Biochemist: A lone tryptophan marks the binding site on our target, a phage gp6-like head-tail connector protein from Bacillales.

Target: MELETLKKHLKVSHSMEDDVIKDYYDWAEAEIKDSVSTSPTRNESFFKDNKIYERACVMLTAHYFEQRIAYSDVQLSEVNDSVTSAIQKLRGSYYES

Starting minibinder: SREIDALRKQVERLIRKVERYPLKHGKQFLFDLGAQQKLLDALEKQQEEYKRKGPKAEYSKEELEEFLKQLVREIDGIERAIDREVREVLN

The predicted pose of the binder on its target:
Amino acid sequence: MELETLKKHLKVSHSMEDDVIKDYYDWAEAEIKDSVSTSPTRNESFFKDNKIYERACVMLTAHYFEQRIAYSDVQLSEVNDSVTSAIQKLRGSYYES
Amino acid sequence: SREIDALRKQVERLIRKVERYPLKHGKQFLFDLGAQQKLLDALEKQQEEYKRKGPKAEYSKEELEEFLKQLVREIDGIERAIDREVREVLN
Repeated sequence: MELETLKKHLKVSHSMEDDVIKDYYDWAEAEIKDSVSTSPTRNESFFKDNKIYERACVMLTAHYFEQRIAYSDVQLSEVNDSVTSAIQKLRGSYYES
Repeated sequence: SREIDALRKQVERLIRKVERYPLKHGKQFLFDLGAQQKLLDALEKQQEEYKRKGPKAEYSKEELEEFLKQLVREIDGIERAIDREVREVLN
């Protein structure tokens, strides 16, 4: 995902958080892939050019980014249903190579 | 600045606290605290640019002050969440 496209989703216009946004996206990629398959020989090409995967990663990145800002006395929130639905679709279509 | 240095020390203390206790969201706390370290470094770099360039700097003094206030609020929020989970572990 291009950083500027990701920043538009997060509504961030300045550059001070660029490295942090990349870190959250990398974390989101790892979590989505692990939710689909934990195999050490996981088919990585399945995720290449996969729009459902890309959307799931963007949504999870936004969740991480917003939760950081919303820390308070409130309980940490669950991921939204759209992320869970995307993971279920990926699991249903996943194949080993 | 002295304010950034104080926040760095606060973040370092919180990292040690998260590592000491088996917190439910320990991994998330460590990731968010690491992000704060990077944000403090970025802010300090921009403060130095402002001192050097004045009004020609990329960000105004007011923008940098607002970003600093944002980081204070975020770090204090993370600390409250960590302390809440520490209390749960101890009870």

How are its variants judged?

Structural biologist: All structures and outcomes here are computed, with nothing measured at the bench. Each variant is compared with the parent sequence, the best design so far. The binder's second and third helices and the loop between them face the target, including that tryptophan, W27.

Biochemist: What do Q36→Y, P55→E, E62→K and A81→F do together?

Structural biologist: Binder Q36 grazes target R68, A81 rests on target Y71, and the other two make no steady contact. Predicted affinity is higher, so this becomes the parent sequence. Y36 hydrogen-bonds to R68's backbone and packs against R68 and Y71, while F81 reaches Y71, V74, Q75 and L76. The rings probably add buried surface, though their shares can't be separated.

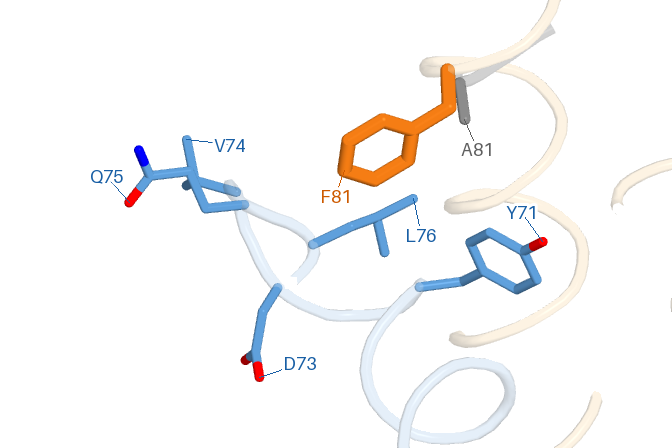
A81→F beside target Y71, V74, Q75 and L76, with the old side chain gray, the new one orange and target residues blue. Throughout, dashed lines are the polar contacts of just the one model drawn; some don't hold up in repeat predictions, and the text doesn't count them.

Biochemist: And Q28→K with F67→D?

Structural biologist: Q28 skims target Q67 and Y71; binder F67 lies against target M16 and E17. This variant underperforms in silico. K28 gains contacts with target Y64 and Q67, but D67 hardly reaches M16. An acid likely makes a poor neighbor for methionine and glutamate.

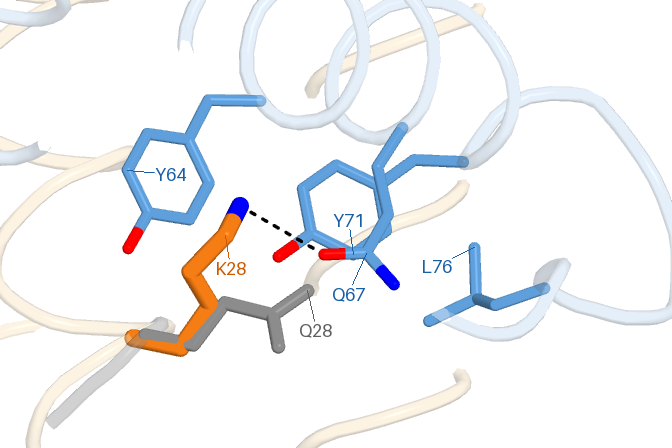
Q28→K near target Y64, Q67 and Y71.

Biochemist: How about F31→M and Y36→E?

Structural biologist: F31 covers target D23, Y24 and W27, and Y36 holds R68 and Y71. Predicted affinity is lower. M31 trades D23 for Y64, and E36 forms a salt bridge with R68 but loses the backbone bond and Y71. Charge pairing apparently can't make up for two missing rings.

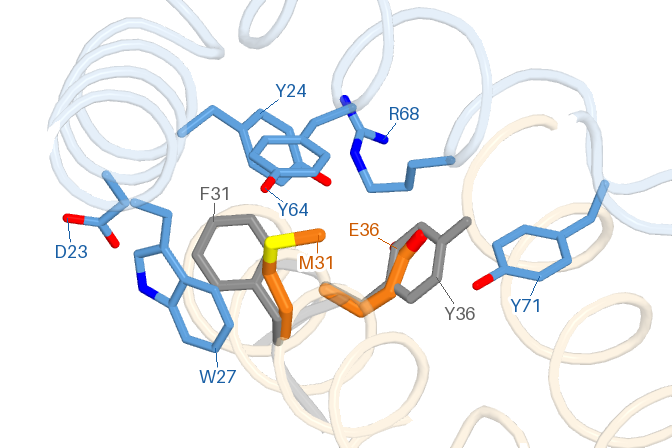
F31→M and Y36→E among target Y24, W27, R68 and Y71.

Biochemist: What about D32→I, F67→L, R73→W and E74→S?

Structural biologist: D32 hydrogen-bonds to target Y24 and Y71, and F67 contacts M16 and E17. Binder R73 brushes target S72, while E74 pairs with target R68 and touches I69. The variant underperforms badly in silico. No reliable binding arrangement emerges, so I can only suspect the removal of both acids.

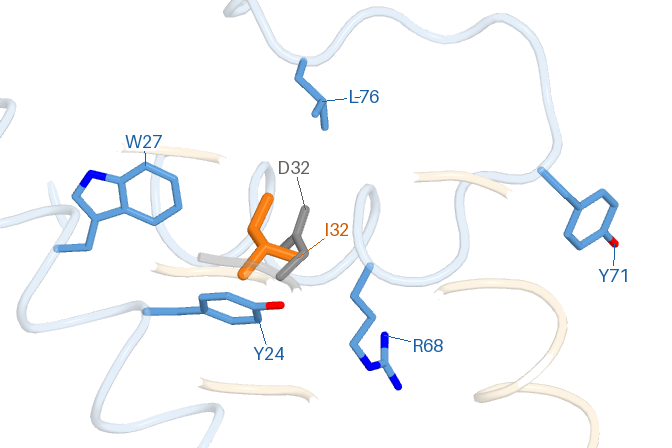
D32→I with target Y24, R68 and Y71.

Biochemist: Suppose we take A35→V and K38→S.

Structural biologist: Both original residues touch target V20, and K38 forms a salt bridge with target D23. Predicted affinity is much lower. S38 loses its contacts, and V35 presses on V20, Y24 and R68 while binder D32 loses its bond to Y24. Crowding and the missing charge may both contribute.

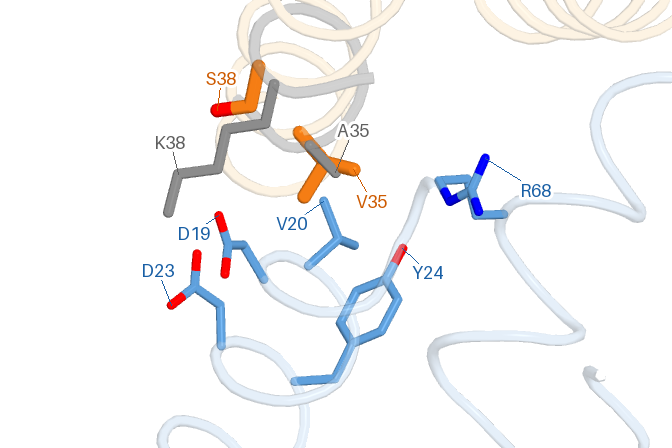
A35→V and K38→S near target V20, D23 and Y24.

Biochemist: What happens with L39→Y, L64→V, Q70→L and R80→Q?

Structural biologist: L39 sits on target E17 and V20, and binder L64 on M16; the others only graze the target. The combination underperforms in silico. Y39 swaps V20 for M16, the other three make no steady contact, and binder Y36 slips off Y71. Tyrosine may be too bulky at 39.

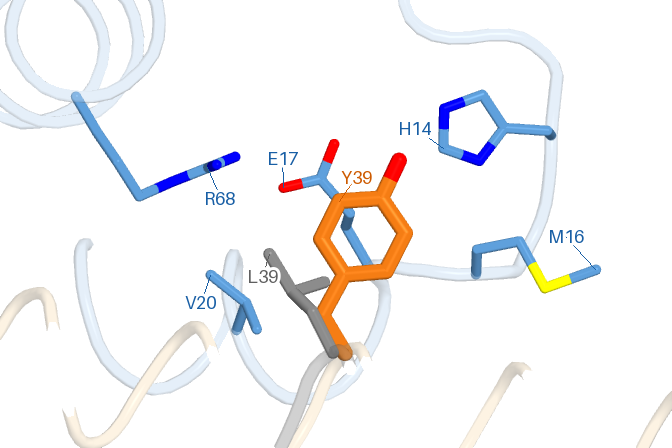
L39→Y beside target M16, E17 and V20.

Biochemist: And V18→A plus E58→D?

Structural biologist: V18, in the first helix, has no steady target contact; E58, in the loop, hydrogen-bonds to target S15. This variant outperforms in silico and is the new parent sequence. Neither new residue holds the target, although binder K27 gains a salt bridge with target E31. The contacts offer no clear explanation.

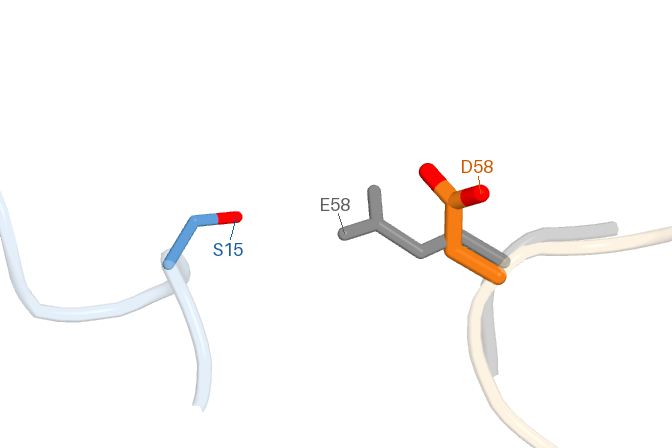
E58→D near target S15.

Biochemist: What of K27→R with F81→A?

Structural biologist: Besides that salt bridge, K27 leans on target W27, and F81 spans Y71, V74, Q75 and L76. Predicted affinity comes out lower. R27 keeps the bridge but leaves W27, and A81 retains only Y71. Reduced packing is the likely cost.

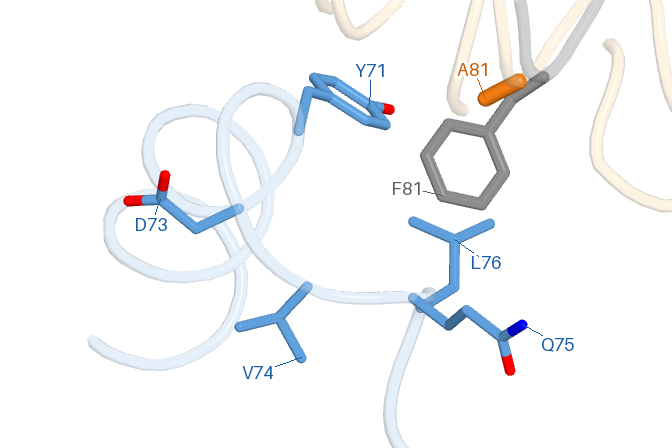
F81→A beside target Y71, V74, Q75 and L76.

Biochemist: Now take F29→V, D32→S, Y36→V and I78→V.

Structural biologist: All four originals touch target Y71, with D32 and Y36 also supplying hydrogen bonds. Predicted affinity is far lower. V29, S32 and V78 still meet Y71, but the bonds vanish and V36 scarcely reaches R68. Smaller side chains probably leave this patch loosely filled.

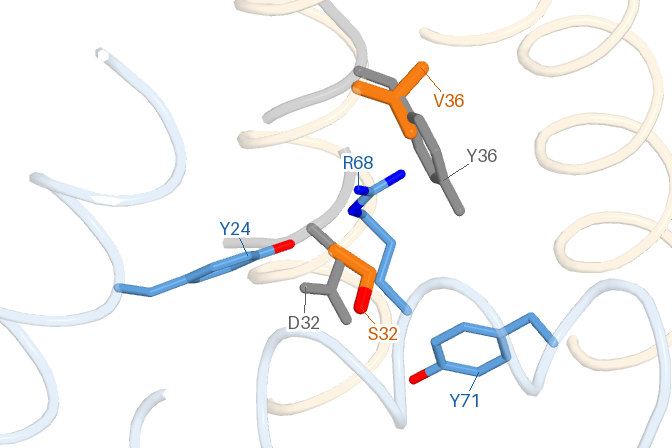
D32→S and Y36→V with target Y24, R68 and Y71.

Biochemist: How do Y36→Q and F67→M fare?

Structural biologist: Y36 engages target R68 and Y71, and F67 covers M16 and E17. In silico, the pair underperforms by a wide margin. Q36 merely brushes R68, and M67 keeps only M16. Flexible chains seem poor substitutes for these broad rings.

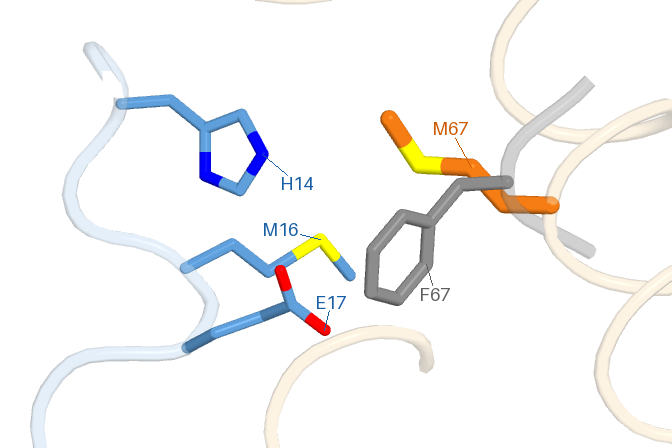
F67→M near target H14, M16 and E17.

Biochemist: And two asparagines, D32→N and K38→N?

Structural biologist: D32 bonds to target Y24 and Y71 beside R68; K38 touches V20 and pairs with D23. Predicted affinity is much lower. N32 preserves the aspartate's contacts, whereas N38 hardly reaches either partner. Lost charge at either position, or lysine's lost length, could explain it.

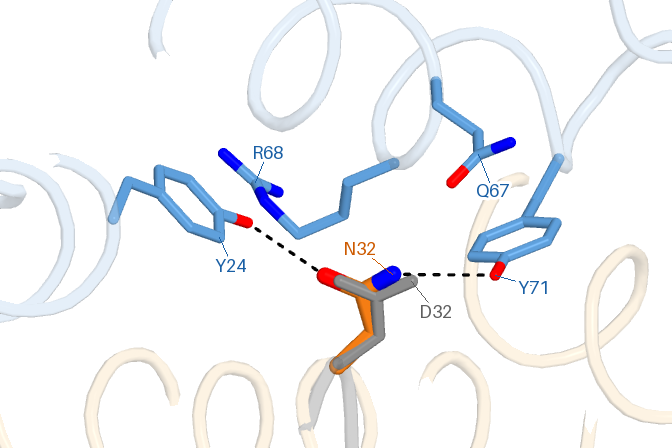
D32→N among target Y24, R68 and Y71.

Biochemist: What about F67→K with Q70→M?

Structural biologist: F67 rests on target M16 and E17, while Q70 skims I69 and S72. The variant underperforms in silico. K67 touches M16 and forms a salt bridge with E17; M70 has no steady partner. This patch may prefer a ring even to a matching charge.

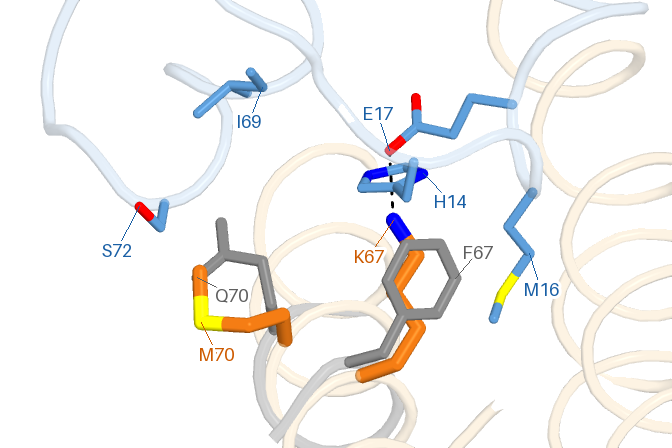
F67→K and Q70→M with target M16, E17, I69 and S72.

Biochemist: Then F31→L and L39→Y?

Structural biologist: F31 lies across target D23, Y24 and W27, and L39 across E17 and V20. Predicted affinity is lower. L31 exchanges D23 for Y64, Y39 exchanges V20 for M16, and binder Y36 loses both its backbone bond and Y71. The altered shapes may shift how the helix sits.

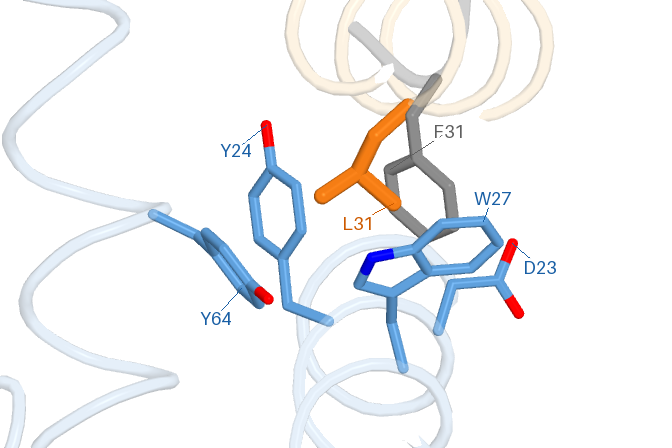
F31→L beside target D23, Y24, W27 and Y64.

Biochemist: And L39→M with Q70→S?

Structural biologist: L39 contacts target E17 and V20; Q70 is only fleetingly near I69 and S72. These mutations underperform in silico. S70 holds nothing, and M39 keeps leucine's partners while adding R68, but Y36 again loses its bond and Y71. Larger residues at 39 may disturb that neighboring tyrosine.

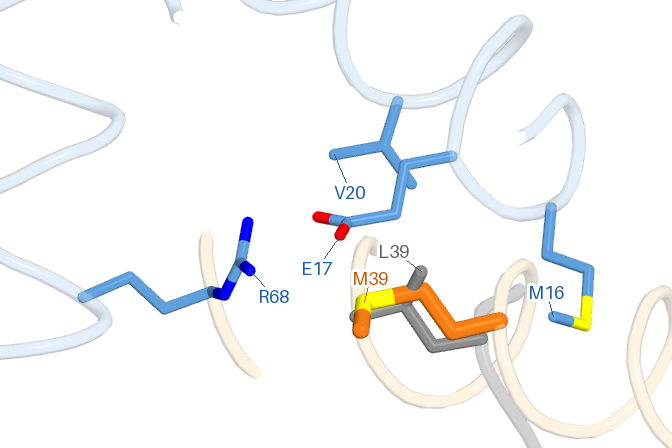
L39→M near target E17, V20 and R68.

Biochemist: What do D32→E and E74→Q do?

Structural biologist: D32 bridges target Y24 and Y71, and E74 pairs with R68 while touching I69. Predicted affinity is far lower. E32 bonds to Y24 alone, and Q74 replaces the salt bridge with a neutral hydrogen bond. Both length and charge plausibly matter around R68.

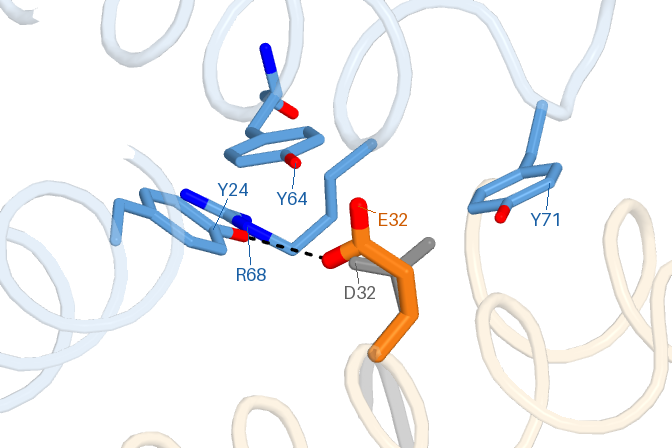
D32→E among target Y24, R68 and Y71.

Biochemist: How about A42→Q and D58→E?

Structural biologist: A42 just grazes target M16, and D58 has no steady contact. The variant outperforms in silico and becomes the parent sequence. Q42 and binder L43 now pack against M16, though L64 lets go, and E58 regains its bond to target S15. Longer side chains probably reach this target loop better.

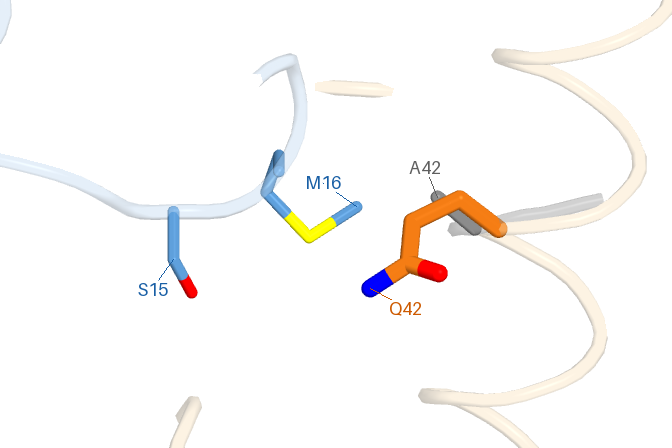
A42→Q beside target S15 and M16.

Biochemist: Which design is best overall?

Structural biologist: That one, with far higher predicted affinity than the start and a confidently modelled interface. It carries V18→A, Q36→Y, A42→Q, P55→E, E62→K and A81→F.

Final sequence: SREIDALRKQVERLIRKAERYPLKHGKQFLFDLGAYQKLLDQLEKQQEEYKRKGEKAEYSKKELEEFLKQLVREIDGIERFIDREVREVLN

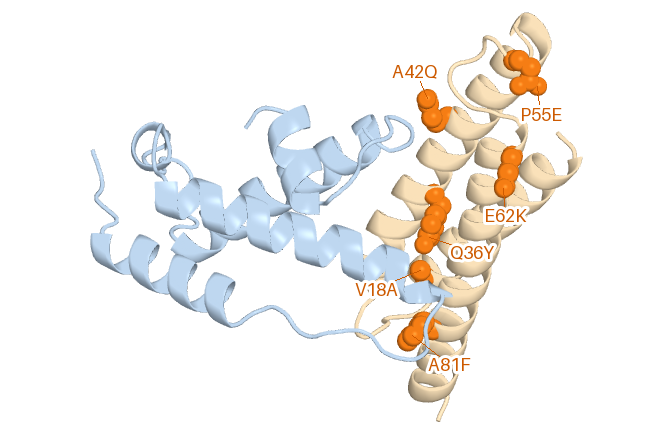
The final complex, with the target pale blue, the binder pale orange and side chains that differ from the start as orange spheres.

Biochemist: So what does this target want from a binder?

Structural biologist: The predictions favor aromatic packing with well-placed charges, though the mutations come in groups, so individual roles are inferred. Around target R68 and Y71, they favor Y36 and F81, supported by F29 and I78, plus the acids D32 and E74. The target helix bearing V20, D23, Y24 and W27 suits F31, a small A35, a positive K38 and a compact L39. The loop around target S15 and M16 suits F67, Y59 and the long polar Q42 and E58. The models disfavor trading rings for small, flexible or charged residues, enlarging 35 or 39, changing the aspartate at 32, and neutralizing 38 or 74.